Q: The target is thioredoxin from Suillus, with this sequence: MVAEISTAAQLKELTTDASKLTVIDFTASWCPPCQAIKPVFEGLANDNANVNFVKVDLSEGTNELATMYSVTAMPTFIFLVGAEEVHRIRGANPAGLKSAIAQHAKPASSA

The starting binder is: NKELEAHFRKSAREVMEEEEFERAAEEFVRGLERAEERGDLEELYRLMEEMMFAKIRYMATRSPEAREALRRAALRAAEYAKRYLQ

In silico complex, binder last:
């Protein structure tokens, strides 16, 4: 359910809708806290179809996205509304993920 | 662990001469294999994470200081892995 991206072009395609929240998980297979939070991230992706959830897999080394966002901790979660970074979380923080999604994702209507 | 080997090679090749690189890569790969057999990977993971962040800084700045920091991080990882070959 969580698509992988590795290029700025792929990210740009996801961020063309200025109102849409995108959450980027910078992760690696050999990073224990990254693996521990993975089920939480996947569960949030399943529960929030209105939000783009993607991962950047750094298991085989860094890439342009990690440089672009100045990643300094693993995992790092970057929150974009449209193309604008509105929040980031350094480290495995399940409650923070849930709270930030609730804050920045637009629900359907309030009808 | 092919992913850690790839990470090491991609990062260290940027900042080492060929002979230094091949020696460091061999030491890292062989030491990593022995460490995996023993389930003793915690410090190697930490050193490779430091190497990742050093590469991010090098790619962002391309400064001689960042290049040398990446080179030292790679050498530290290879030297640590070498302890499993003794």
């Amino acid at each position: 359910m969580v698509a992988e991206i590795s290029t700025a072009a792929q990210l740009k395609e996801l961020t063309t809708d200025a109102s849409k929240l995108t959450v980027i998980d910078f992760t690696a297979s050999w990073c224990p806290p990254c693996q521990a939070i993975k089920p939480v991230f996947e569960g949030l992706a399943n529960d929030n179809a209105n939000v783009n959830f993607v991962k950047v897999d750094l298991s085989e080394g860094t890439n342009e996205l990690a440089t672009m966002y100045s990643v300094t901790a693993m995992p790092t979660f970057i929150f974009l509304v449209g193309a604008e970074e509105v929040h980031r979380i350094r480290g495995a923080n399940p409650a923070g993920l849930k709270s930030a999604i609730a804050q920045h994702a637009k629900p359907a209507s309030s009808a | 662990n092919k992913e850690l080997e790839a990470h090491f090679r991609k990062s260290a090749r940027e900042v080492m001469e060929e002979e230094e690189f091949e020696r460091a890569a061999e030491e890292f790969v062989r030491g990593l294999e022995r460490a995996e057999e023993r389930g003793d990977l915690e410090e190697l993971y930490r050193l490779m994470e430091e190497m990742m962040f050093a590469k991010i800084r090098y790619m962002a700045t391309r400064s001689p200081e960042a290049r040398e920091a990446l080179r030292r991080a790679a050498l530290r990882a290879a030297e640590y892995a070498k302890r499993y070959l003794q």

A: Every structure and every effect on binding described here comes from computation, not experiment.

Q: The first step makes the substitutions E3N and F53H in the binder. What happens?

A: Predicted binding is greatly reduced, so the starting design remains the parent sequence. In it, the binder's Glu3, on helix 1, hydrogen-bonds to target Ser29, while Phe53, on helix 3, lies against the target loop from Val71 to Met74. The variant cannot be placed reliably. Histidine may be too polar for that largely nonpolar loop, though either substitution could be responsible.

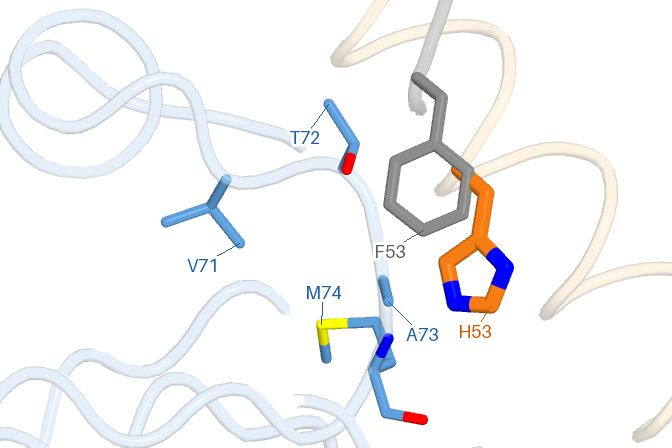
F53H beside target Val71 to Met74, with the old side chain gray, the new one orange and target residues blue. The close-ups each come from a single predicted structure, whose polar contacts are dashed; a bond that most other predictions lack is treated as absent in the text.

Q: What about E17D with E50D?

A: Predicted binding is essentially unchanged, and neither is kept. Binder positions 17, in a loop, and 50, on helix 3, have no lasting contact with the target before or after, which probably explains why shortening these acidic side chains matters little.

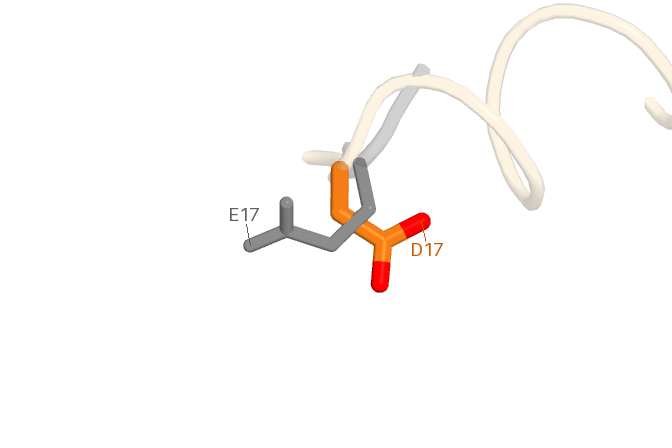
E17D, with no target residue near enough to be drawn.

Q: How do E3A and Y45R fare?

A: Computed binding goes up, and both enter the parent sequence. The binder's Ala3 gives up the hydrogen bond to target Ser29 and still touches Ser59, but no longer holds a negative charge near Asp57 and Glu60. On helix 3, Tyr45 rests against target Trp30 and Pro32; Arg45 keeps the proline contact and hydrogen-bonds to the Trp30 backbone. Less repulsion, the new bond or both could explain the gain.

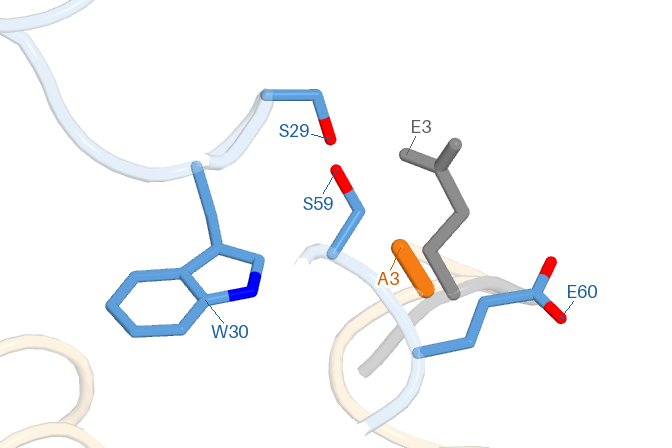
E3A with target Ser29, Trp30, Ser59 and Glu60.

Q: The next step pairs K10F with A60E. What is the result?

A: The pair is expected to hurt badly and is dropped. The binder's Lys10, on helix 1, forms a salt bridge with target Glu60, which phenylalanine cannot do. Its Ala60, on helix 3, only grazes target Thr67, and glutamate adds bulk and charge there. No dependable complex emerges, so the lost salt bridge is only a plausible cause.

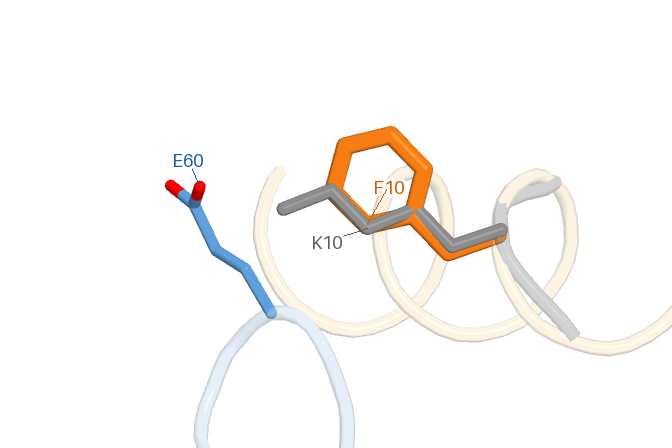
K10F near target Glu60, overlaid on the parent's pose.

Q: And H7R with E26R?

A: Computed binding falls steeply, so the parent sequence stays. The binder's His7, on helix 1, fits against target Trp30, Glu60 and Gly61, whereas Glu26, on helix 2, makes no regular contact. The variant's placement is uncertain, but suspicion falls on position 7, where a long, charged arginine may not fit in place of a compact ring.

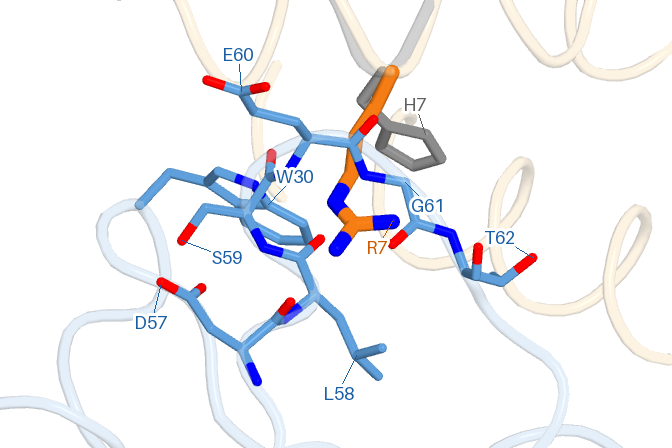
H7R overlaid on the parent's pose, with target Trp30 and Asp57 to Thr62.

Q: What do L4W and M52S do?

A: They are predicted to be very harmful and are not retained. The binder's Leu4, on helix 1, touches target Trp30, and Met52, on helix 3, reaches Trp30, Leu58 and Met74. Small, polar serine would probably leave this hydrophobic patch poorly covered, and tryptophan might crowd it, although there is no trustworthy model of the variant to show either effect.

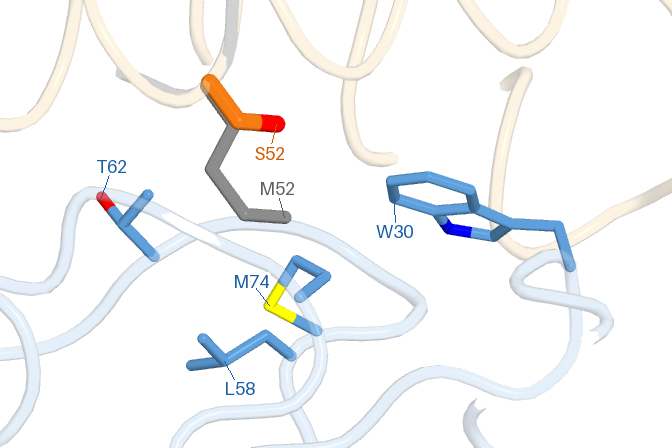
M52S overlaid on the parent's pose, with target Trp30, Leu58, Thr62 and Met74.

Q: What follows from F53Y and I56K?

A: Predicted binding is sharply reduced, and both are discarded. The binder's Ile56, a helical turn from Phe53, sits against target Thr62, Ala66 and Val71. Lysine would bring a charge onto that surface, while tyrosine would add a hydroxyl near the target's Val71 to Met74 loop. Burying polar groups without partners is costly, which may be why the variant finds no convincing fit.

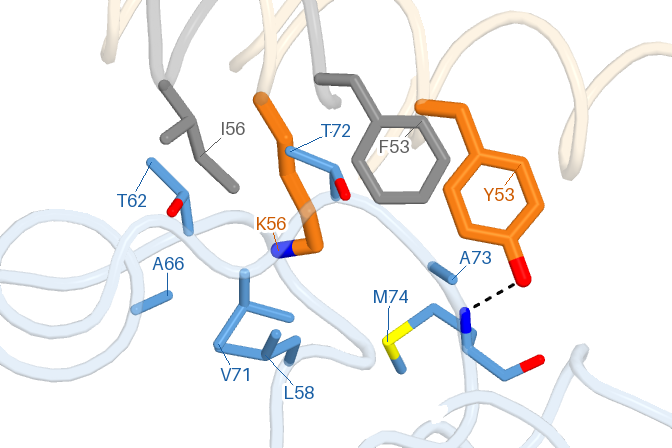
F53Y and I56K with target residues including Thr62, Ala66 and Val71 to Met74.

Q: How about L4Y with K10T?

A: This step is expected to hurt a great deal, leaving the parent sequence as it is. Tyrosine puts a larger ring where the binder's Leu4 meets target Trp30, and short, neutral threonine cannot reproduce Lys10's salt bridge to target Glu60. The new contacts are unresolved, and either change might account for the loss.

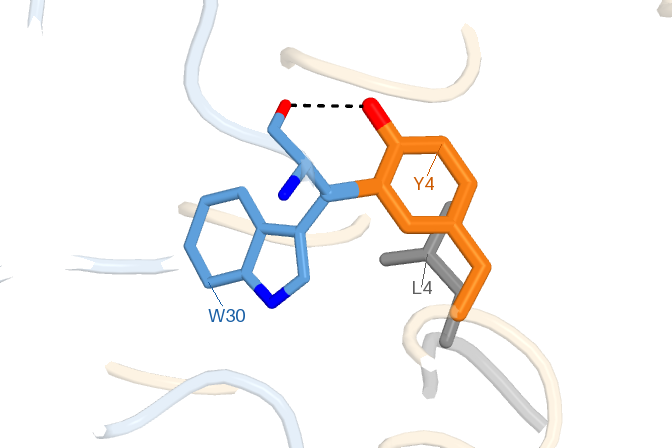
L4Y beside target Trp30.

Q: What is the effect of K10R and F53L?

A: Computed binding goes far down, and neither is carried forward. Arginine keeps the positive charge that faces target Glu60, and leucine keeps the hydrophobic character that faces target Val71 to Met74, yet the binder has no well-defined placement. This suggests that shape matters as well as chemical class at one or both positions.

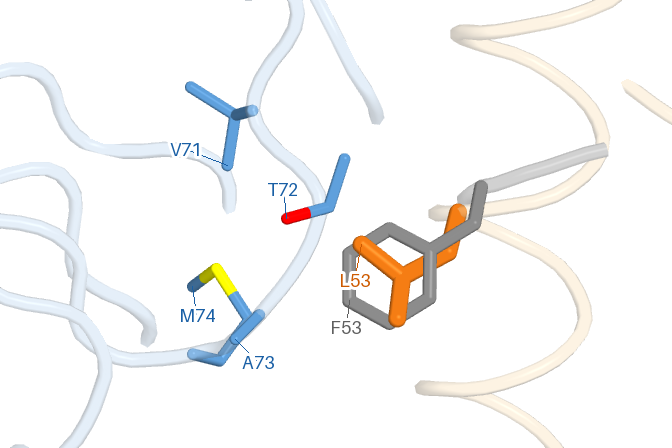
F53L with target Val71, Thr72, Ala73 and Met74.

Q: And A6S together with A60F?

A: The combination is predicted to be strongly harmful and is set aside. The binder's Ala6, on helix 1, touches target Glu60, while its Ala60 just brushes target Thr67. Phenylalanine may be too bulky at that edge, but these modest contacts do not explain the size of the loss, and the variant gives no reliable structure.

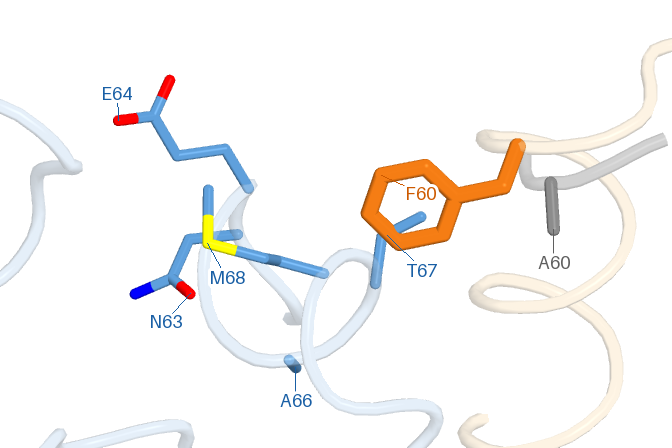
A60F overlaid on the parent's pose, near target Asn63, Glu64, Ala66, Thr67 and Met68.

Q: Where do H7M and M52R lead?

A: Predicted binding is much reduced, so the parent sequence stands. Methionine removes the binder's His7 ring from beside target Trp30, Glu60 and Gly61. Arginine brings a charge to where Met52 meets the target's hydrophobic Trp30, Leu58 and Met74. Both look like poor matches, though the complex is too uncertain to show how.

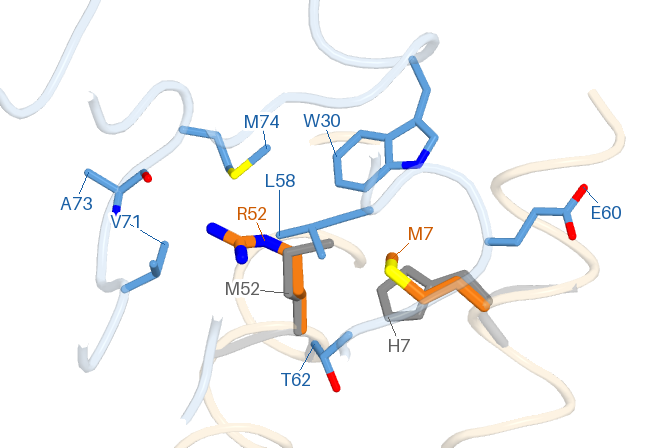
M52R and H7M overlaid on the parent's pose, with target residues including Trp30, Leu58, Glu60 and Met74.

Q: What happens with E49R and F53Y?

A: Computed binding drops heavily, and both are rejected. In the parent, the binder's Glu49, on helix 3, lies against target Trp30 and Met74 and hydrogen-bonds to the Met74 backbone. Arginine reverses that charge and probably cannot make the same bond. However, both variants carrying Tyr53 lack a credible bound arrangement, so its added hydroxyl is also a suspect.

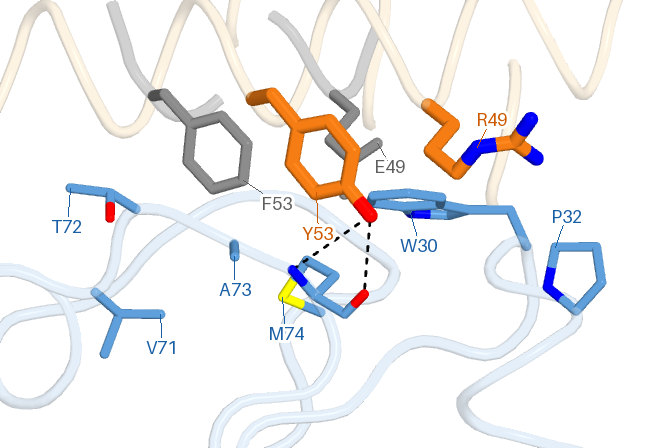
F53Y and E49R with target Trp30, Pro32 and Val71 to Met74.

Q: What about A6N and E49F?

A: Predicted binding is greatly improved, and both join the parent sequence. The binder's Asn6 keeps alanine's contact with target Glu60 and adds a hydrogen bond to it. Phe49 loses the bond to the target's Met74 backbone but covers Cys31 as well as Trp30 and Met74, a nonpolar surface likely to suit an aromatic ring. The binder's His7 also gains hydrogen bonds to the backbone of target Leu58, Ser59 and Gly61. Neither substitution can be credited alone.

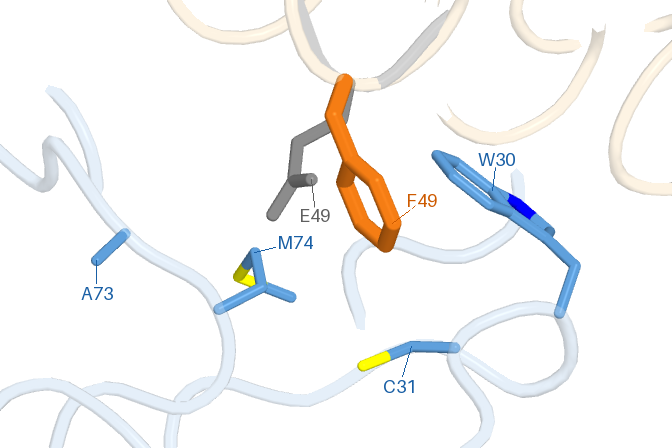
E49F with target Trp30, Cys31, Ala73 and Met74.

Q: How does a step with A3W and L4D turn out?

A: It is expected to hurt severely and is not adopted. The binder's Ala3 sits against target Ser59, where tryptophan may lack room. Aspartate replaces Leu4's hydrophobic side chain beside target Trp30 with a negative charge. Either could disturb helix 1, but the variant's position on the target is unclear.

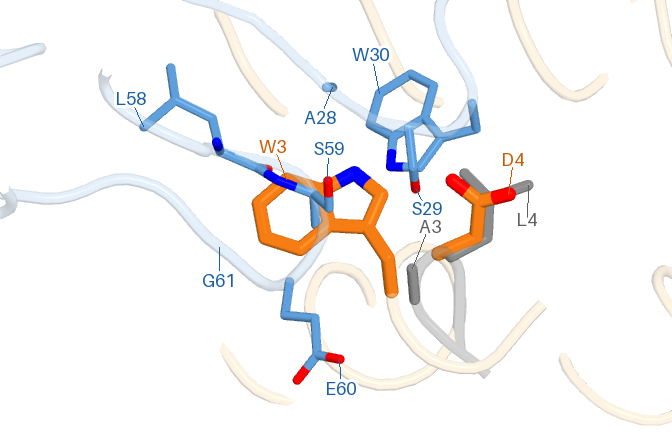
A3W and L4D overlaid on the parent's pose, with target Ala28 to Trp30 and Leu58 to Gly61.

Q: And L4F with K10L?

A: Computed binding goes down markedly, so the parent sequence is kept. The binder's Phe4 still touches target Trp30, as leucine does. Lys10, which in this parent hydrogen-bonds to the backbone of target Glu60, becomes a leucine that hardly reaches that residue. The binder's His7 also loses its bonds to the target backbone at Leu58, Ser59 and Gly61, suggesting that one or both substitutions shift how helix 1 sits.

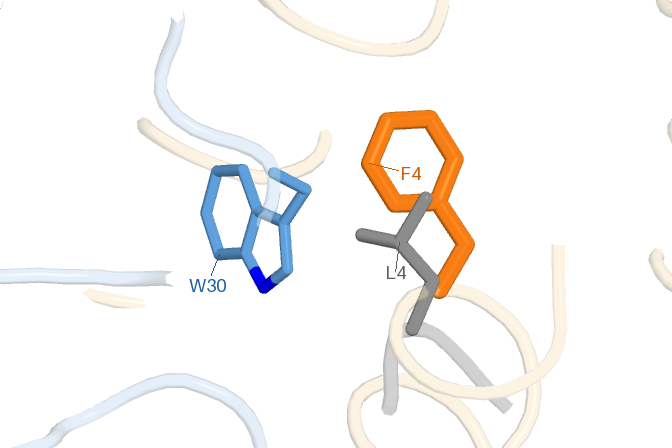
L4F beside target Trp30.

Q: What comes of L4E and N6S?

A: They are predicted to be highly harmful, and neither stays. Glutamate puts a charge where the binder's Leu4 meets target Trp30, and serine may be too short to reproduce Asn6's hydrogen bond to target Glu60. With no firm model of this complex, both explanations remain inferences.

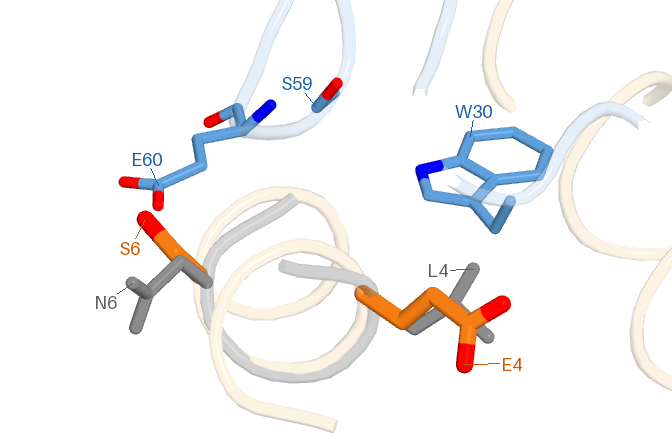
L4E and N6S overlaid on the parent's pose, with target Trp30, Ser59 and Glu60.

Q: Which design is best overall?

A: The one carrying E3A, A6N, Y45R and E49F, with predicted binding greatly improved over the start and a confidently modelled interface. Its sequence is: NKALENHFRKSAREVMEEEEFERAAEEFVRGLERAEERGDLEELRRLMFEMMFAKIRYMATRSPEAREALRRAALRAAEYAKRYLQ

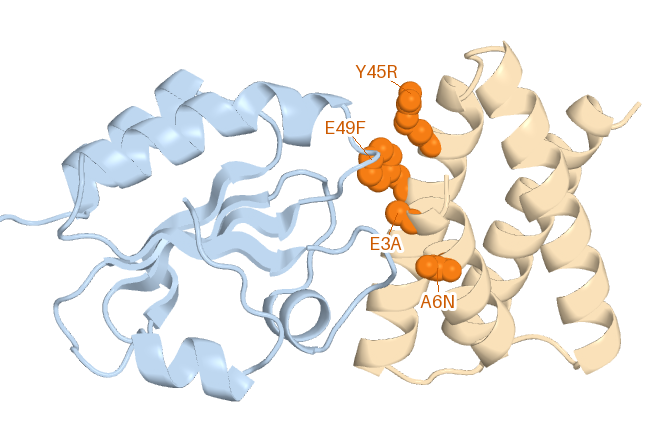
The whole final complex, with the target pale blue, the binder pale orange and side chains that differ from the start as orange spheres.

Q: What does this target want from a binder?

A: The predictions favor hydrophobic cover for the target's Trp30, Met74 and their neighbors. The binder's Leu4, Met48, Phe49 and Met52 gather around target Trp30, Phe53 lies along Val71 to Met74, and Ile56 meets Thr62, Ala66 and Val71, with Lys55 also touching Thr62.

Around that core, they favor well-placed polar groups on the binder: Asn6 bonding to target Glu60, His7 and Lys10 to the backbone of the Leu58 to Gly61 loop, and Arg45 to the Trp30 backbone. A small, uncharged residue appears to suit binder position 3, near the target's Asp57 and Glu60.

They argue against charged or small polar residues at binder positions 4, 52 and 56, larger residues at 60, and replacing His7, Lys10 or Phe53, even with similar side chains. Because every step changes two residues, each preference for a single position remains an inference.